Student: The target is a SUF system NifU family Fe-S cluster assembly protein from Candidatus Woesearchaeota: MEEIYKENIIDHYKNPRNKREMTSADVVSKEHNPLCGDEVTMYFKVDNGTITEVSFTGEGCAISQAAVSLLTDLIKGKKIEEIKKLPAETVLELLGIQISHTRIRCALLGLKTIHNGFRDR

The starting nanobody, numbered sequentially, is: DVQLVESGGGLVQPGGSLRLSCAASGRTFSNYAMGWFRQAPGKEREFVVAIGRSGLTLDAVSLEGRFTISRDNAKNTVYLQINSLRPEDTAVYYCASGGNILYFDYEEENAYDYWGQGTLVTVSS

A model of the two together, with the target as the first chain:
């Protein structure tokens, strides 16, 4: 079971979904992981409280990049109200492997970016 | 209604270790995030470490991993293990709890609903 998740992580790292700049984004949010230097910028288009487009750019380890890629696929079409409350456990379940304490911040960088981007909305 | 009572504080030597306990009374302890904060003389209260209901932890990066939190839901108790104690660790240590705290809000004082009265840790030469 863990081997399937490792292959999915490698796939999302090597073939990231929605990795591109978005010049007309309604929301742009950028975060970094001070422990490893990973950095993510996320771009969102929103219509009537729904996320209609999402993309990301940035650099980081396989876990952080795959997690953001998986997250962009998950949140497309979702309501902002739902995404603001997305728990950390959901992201860890998407990755499907055990994440060490030292890697948790890498795994959750995309989630941090989402939460901070929509905190006041 | 939740009450939190810290214990285990005291006078310790530099380089020593100390374990603090926080006993919680009230309902649904296992559904709460639990955190430790501290306030040194003349300073603002600062985040130390927290643990969510799933067991997921967040610690303050500046404390270099010297502070470890654990929880025992059967005993309604959280623990703070402090290792390699330094004089600058001298502070009143507070236990806090709150429901529905998002992971990156564990370090925010305003996310916590209930606070203990604190236990003093003094590190002397």
């Amino acid at each position: 079971m863990e081997e399937i998740y490792k292959e999915n992580i490698i796939d999302h790292y090597k073939n990231p979904r929605n990795k591109r700049e978005m010049t007309s984004a309604d929301v742009v949010s950028k975060e970094h992981n001070p422990l490893c230097g990973d950095e993510v910028t996320m771009y969102f288009k929103v219509d009537n409280g729904t996320i209609t487009e999402v993309s990301f750019t940035g650099e980081g380890c396989a876990i952080s990049q795959a997690a953001v890629s998986l997250l962009t696929d998950l949140i497309k079409g979702k309501k902002i109200e739902e995404i603001k409350k997305l728990p950390a456990e959901t992201v860890l379940e998407l990755l499907g492997i055990q994440i060490s304490h030292t890697r948790i911040r890498c795994a959750l960088l995309g989630l941090k970016t989402i939460h901070n981007g929509f905190r006041d909305r | 209604d939740v009450q939190l009572v810290e214990s285990g504080g005291g006078l310790v030597q530099p380089g020593g270790s100390l374990r603090l306990s926080c006993a919680a009374s009230g309902r649904t302890f296992s559904n709460y995030a639990m955190g430790w904060f501290r306030q040194a003389p003349g300073k603002e209260r600062e985040f130390v470490v927290a643990i969510g209901r799933s067991g997921l932890t967040l610690d303050a990066v500046s404390l270099e991993g010297r502070f470890t939190i654990s929880r025992d839901n059967a005993k309604n108790t959280v623990y703070l293990q402090i290792n390699s104690l330094r004089p600058e660790d001298t502070a009143v240590y507070y236990c806090a709890s709150g429901g529905n705290i998002l992971y990156f809000d564990y370090e925010e004082e305003n996310a916590y609903d209930y606070w203990g009265q604190g236990t003093l840790v003094t590190v002397s030469s």

Where do they meet?

Tutor: On a mostly helical target surface, where hydrophobic Ala88, Leu92, Ile104 and Leu108 lie among polar residues such as Glu89, His101, Arg105 and Lys112. The nanobody mainly uses CDR2 and CDR3. All structures and binding effects here come from computer prediction, not measurement.

Student: Describe the change in predicted affinity from the binder substitutions Asp59 to Leu and Phe104 to Gln.

Tutor: Predicted affinity falls, with no reliable pose. In the parent sequence, CDR2's Asp59 hydrogen-bonds to target His101 and, through backbone, Arg105, while CDR3's Phe104 rests against target Leu108 and Lys112. Losing either the carboxylate or the ring could be responsible.

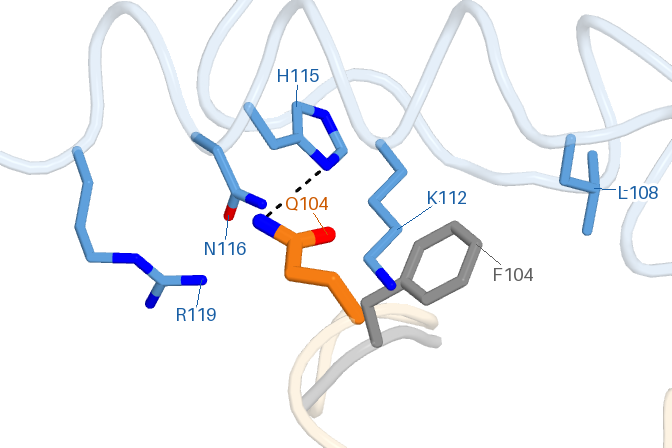
Phe104 to Gln near target Leu108 and Lys112, with the old side chain gray, the new orange and target residues blue. In every panel, a dashed line is a polar contact in that particular model; some don't hold up in repeat predictions, and the text doesn't count them.

Student: In what direction, if any, would Tyr103 to Leu with Phe104 to Tyr move predicted binding?

Tutor: Sharply downward, leaving the pose uncertain. CDR3's Tyr103 normally covers target Ala88, Ile104 and Leu108. Leucine may cover that patch poorly, or the new hydroxyl at 104 may fit badly.

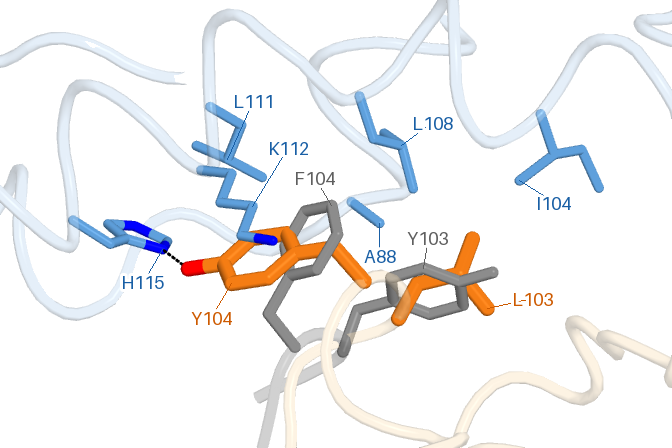
Tyr103 to Leu and Phe104 to Tyr near target Ala88, Ile104, Leu108 and Lys112.

Student: How do Leu56 to Phe and Asp105 to Ile change affinity?

Tutor: They probably lower it greatly, and no dependable pose emerges. CDR2's Leu56 sits against target Leu92, where a ring might crowd. Isoleucine cannot reproduce the salt bridge from CDR3's Asp105 to target Arg119.

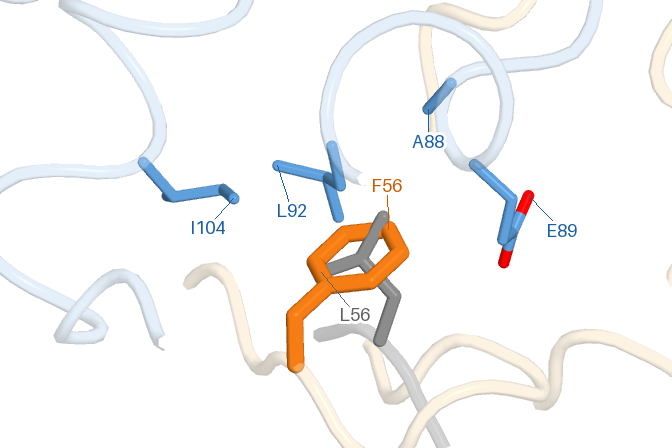
Leu56 to Phe near target Glu89, Leu92 and Ile104.

Student: What happens to binding with Leu58 to Arg and Tyr106 to Trp?

Tutor: It probably deteriorates badly, with no clear placement. Leu58 only grazes target Arg105, and Tyr106 has no stable contact, so lost contacts explain little. The two arginines might repel.

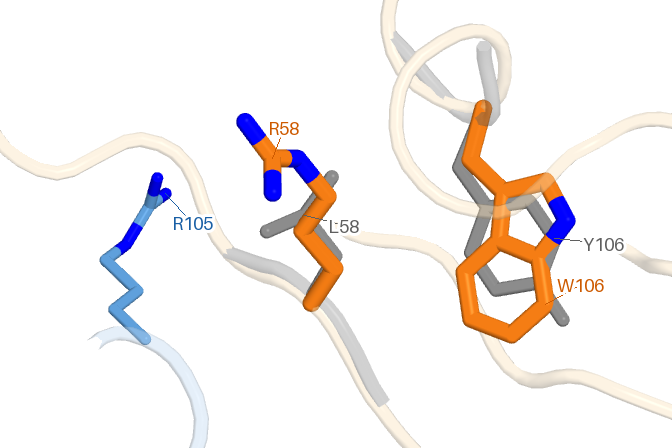
Leu58 to Arg and Tyr106 to Trp, laid onto the parent's pose, with target Arg105.

Student: Describe the predicted effect of Ser54 to Glu and Asp105 to Lys.

Tutor: Predicted affinity falls, and the pose is unresolved. CDR2's Ser54 hydrogen-bonds to target Glu89, and Asp105 pairs with target Arg119. Both substitutions would bring like charges together, a plausible cause.

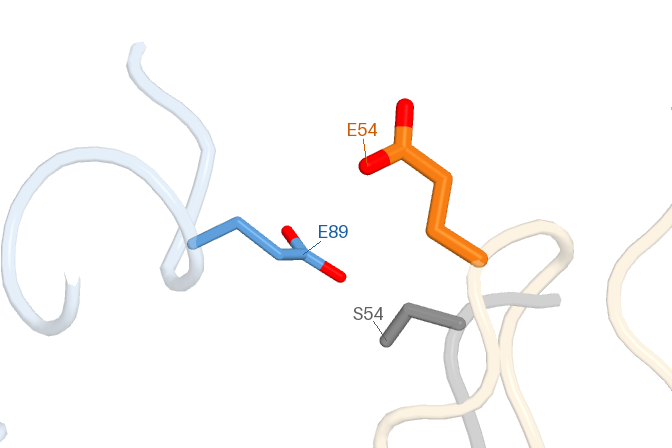
Ser54 to Glu beside target Glu89.

Student: Which way would Thr57 to Trp and Asn100 to Asp move predicted binding?

Tutor: Strongly upward, and this mutant becomes the parent sequence. Thr57 in CDR2 merely brushes target His101, whereas tryptophan lies against it and makes a backbone hydrogen bond. That broad ring is the likelier contributor, since CDR3's position 100 has no lasting contact either way, but neither substitution is isolated.

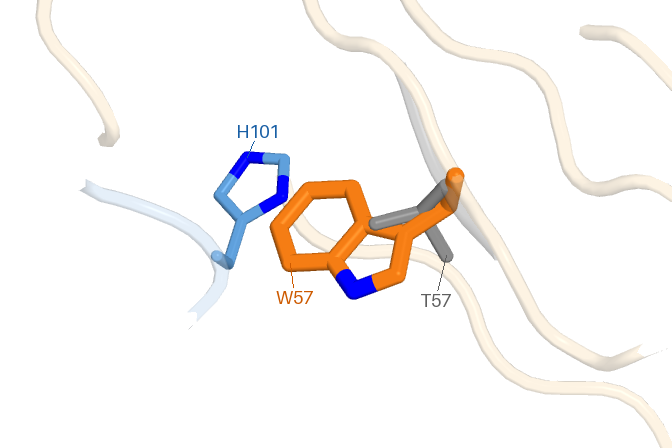
Thr57 to Trp beside target His101.

Student: How do Phe104 to Trp and Glu108 to Val change affinity?

Tutor: They probably raise it, and both carry forward. Tryptophan keeps phenylalanine's contacts with target Leu108, Leu111 and Lys112, reaches Arg105, and hydrogen-bonds to Leu108's backbone. Indole offers more surface and an NH donor, which may explain the gain. Binder position 108 stays off the interface, though it could matter indirectly.

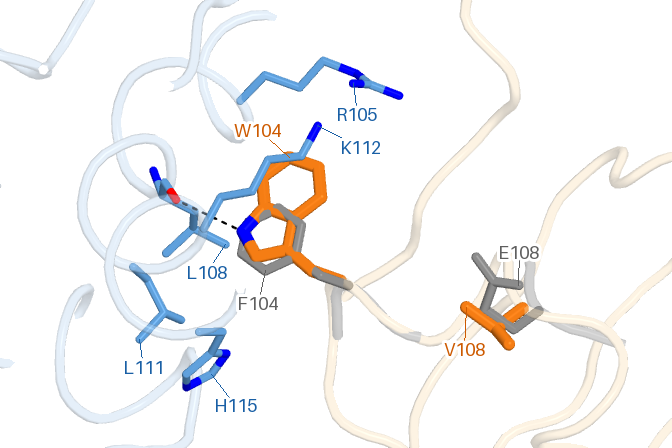
Phe104 to Trp and Glu108 to Val, with target Arg105, Leu108, Leu111 and Lys112.

Student: What happens with Trp57 to Thr and Leu102 to Asn?

Tutor: Binding probably deteriorates greatly. Threonine hardly reaches target His101, and Asp59 loses its bond there. In CDR3, Asn102 trades leucine's packing against target Lys85 and His115 for a hydrogen bond to Lys84's backbone. Asp105 gains one to His115, but these polar contacts apparently cannot compensate.

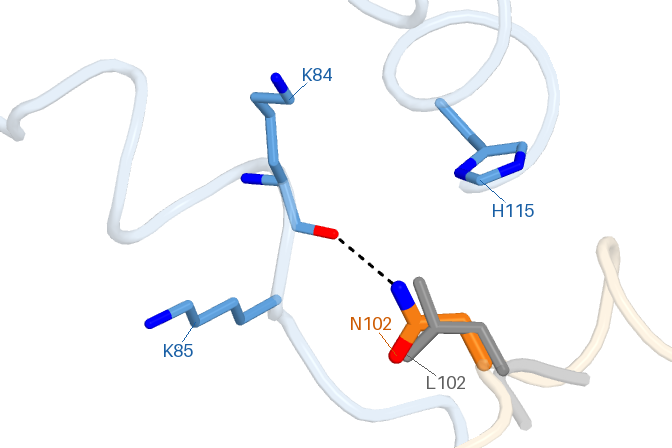
Leu102 to Asn near target Lys84, Lys85 and His115.

Student: Describe the predicted effect of Trp57 to Gln and Trp104 to Met.

Tutor: Predicted affinity falls steeply, without a trustworthy pose. Flexible chains presumably replace neither the ring against target His101 nor the one spanning Arg105, Leu108, Leu111 and Lys112.

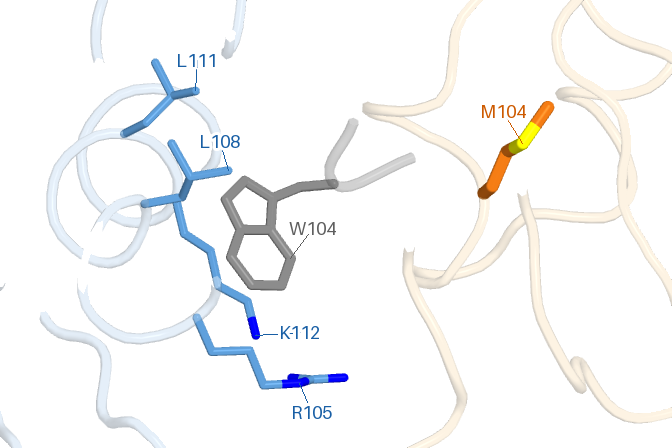
Trp104 to Met, laid onto the parent's pose, near target Arg105, Leu108, Leu111 and Lys112.

Student: Where would Leu56 to Thr and Asp105 to Ser move predicted binding?

Tutor: Far downward. Leu56 lies against target Glu89 and Leu92 in this parent sequence, while the shorter threonine touches Ile104 instead. Ser105 gives up the Arg119 salt bridge with nothing in return. Either loss could matter.

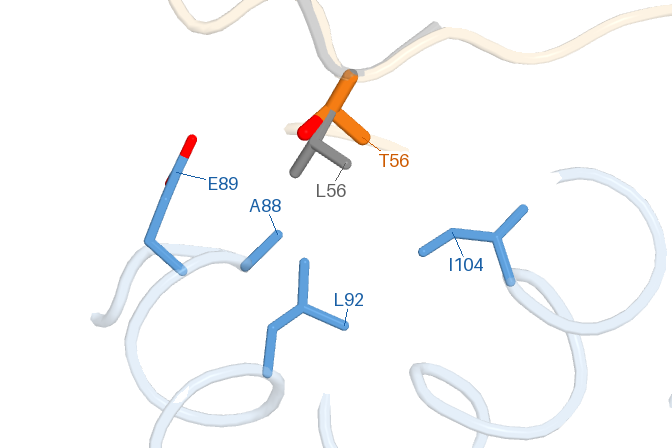
Leu56 to Thr near target Glu89, Leu92 and Ile104.

Student: How do Leu58 to Tyr and Asp59 to Glu change affinity?

Tutor: They probably lower it a great deal. Tyr58 packs against target Arg105, which leucine only skims, but Glu59 loses aspartate's hydrogen bonds to His101 and Arg105. Trp104 also leaves target Leu111. The charge at 59 is unchanged, so length may matter.

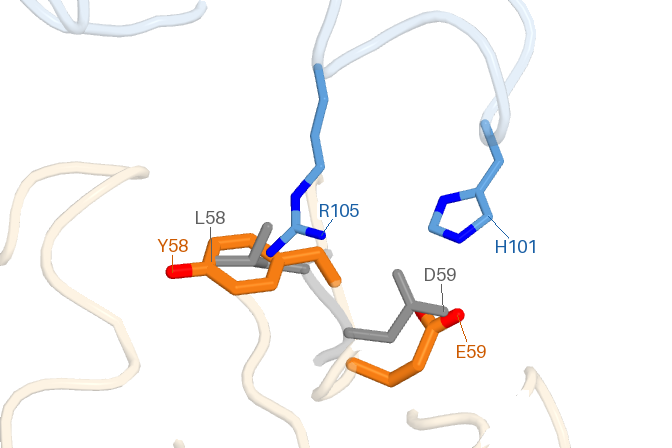
Leu58 to Tyr and Asp59 to Glu near target His101 and Arg105.

Student: What happens with Trp104 to Leu and Asp105 to Leu?

Tutor: Binding probably deteriorates severely, and no convincing pose remains. Leucine offers less surface than tryptophan and no side-chain donor for the backbone of target Leu108, nor can it pair with Arg119. Hydrophobicity alone seems insufficient.

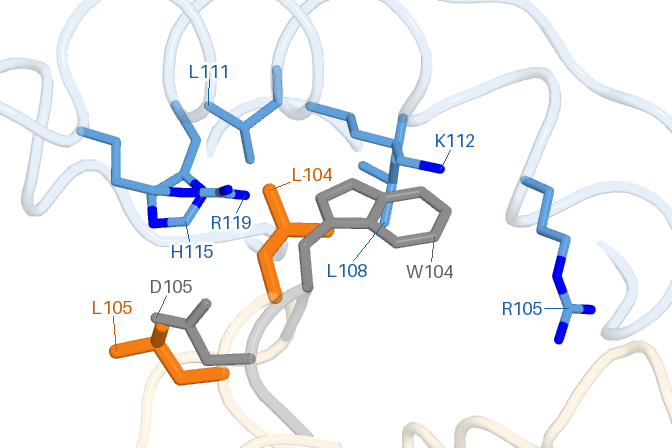
Trp104 to Leu and Asp105 to Leu near target Leu108, Lys112 and Arg119.

Student: Describe the predicted effect of Leu58 to Val and Asp59 to Ser.

Tutor: Predicted affinity falls sharply. Val58 remains marginal, and Ser59 keeps the backbone bond to target Arg105 but loses His101. Binder Glu64 picks up target His101 and Leu35. Trp104 gains His115 but loses Arg105 and its Leu108 hydrogen bond, and Asp105's salt bridge breaks. Asp59 may therefore help position the whole nanobody.

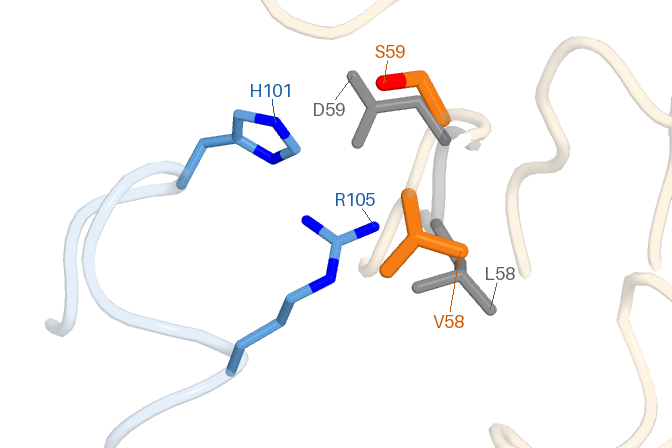
Leu58 to Val and Asp59 to Ser near target His101 and Arg105.

Student: Which way would Tyr103 to Phe and Asn110 to Gly move predicted binding?

Tutor: Upward, giving a new parent sequence. Phe103 covers the same target Ala88, Ile104 and Leu108, and CDR3's position 110 has no persistent contact before or after. Contacts don't explain the gain, though shedding a hydroxyl may suit this nonpolar patch.

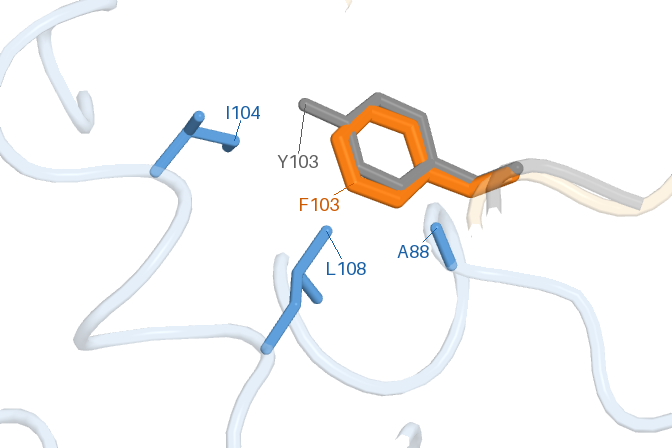
Tyr103 to Phe against target Ala88, Ile104 and Leu108.

Student: How do Trp57 to Thr and Trp104 to Phe change affinity?

Tutor: They probably lower it substantially. Thr57 hydrogen-bonds to target His101 without packing against it. Phe104 retains Leu108 and Lys112 but loses Arg105, Leu111 and the backbone bond. This supports the tryptophans' joint value without separating them.

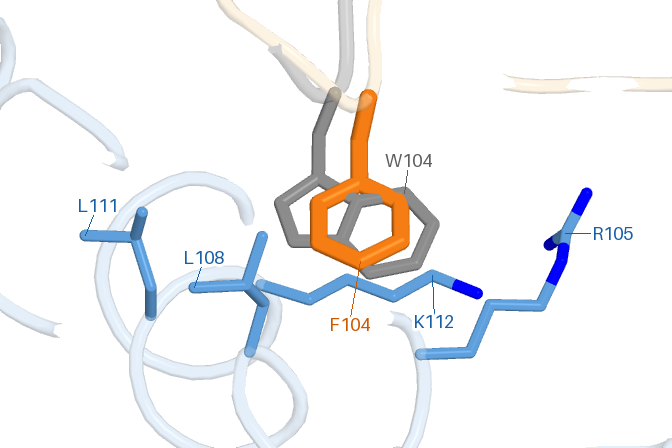
Trp104 to Phe near target Arg105, Leu108, Leu111 and Lys112.

Student: What happens with Trp57 to Ser and Trp104 to Gln?

Tutor: Binding probably deteriorates markedly. Ser57 scarcely meets target His101, and Gln104 abandons tryptophan's contacts to pack against and hydrogen-bond with His115. Binder Leu58 now packs against target Arg105 and binder Glu107 forms a salt bridge with it, apparently too little to replace two rings.

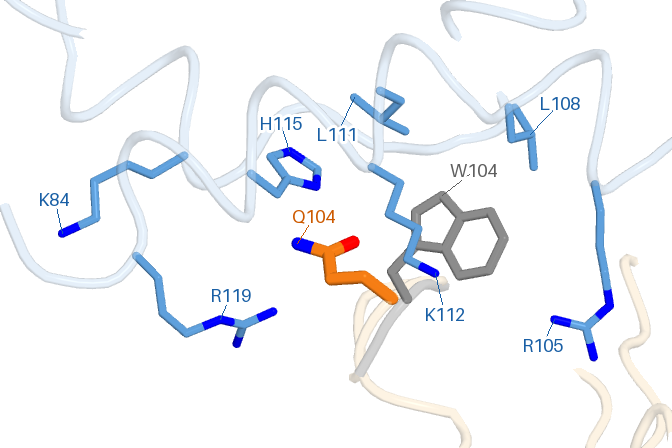
Trp104 to Gln near target Leu108, Lys112 and His115.

Student: Which design comes out best overall?

Tutor: The one carrying Trp57, Asp100, Phe103, Trp104, Val108 and Gly110. It has a confident modelled interface and is predicted to bind far better than the start: DVQLVESGGGLVQPGGSLRLSCAASGRTFSNYAMGWFRQAPGKEREFVVAIGRSGLWLDAVSLEGRFTISRDNAKNTVYLQINSLRPEDTAVYYCASGGDILFWDYEVEGAYDYWGQGTLVTVSS

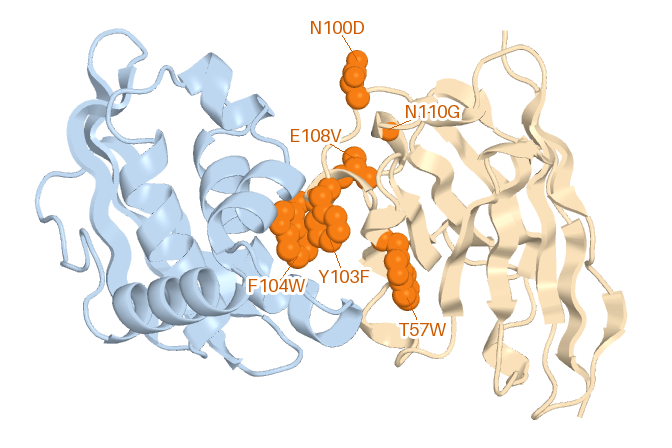
The final complex, with target pale blue, binder pale orange and side chains differing from the start as orange spheres.

Student: What does this target want from a binder?

Tutor: The predictions favor three aromatic contacts: Trp57 against target His101, Phe103 over target Ala88, Ile104 and Leu108, and Trp104 across target Arg105, Leu108, Leu111 and Lys112, with a backbone hydrogen bond. Around them, they favor leucines at binder 56 and 102, against target Leu92 and Lys85, and short polar partners: Ser54 for target Glu89, Asp59 for His101 and Arg105, and Asp105 for Arg119.

Because substitutions come in pairs, individual preferences remain inferences. The predictions argue against shrinking the tryptophans, replacing those aspartates, putting like charges opposite target Glu89, Arg105 or Arg119, and trading broad packing for scattered polar contacts.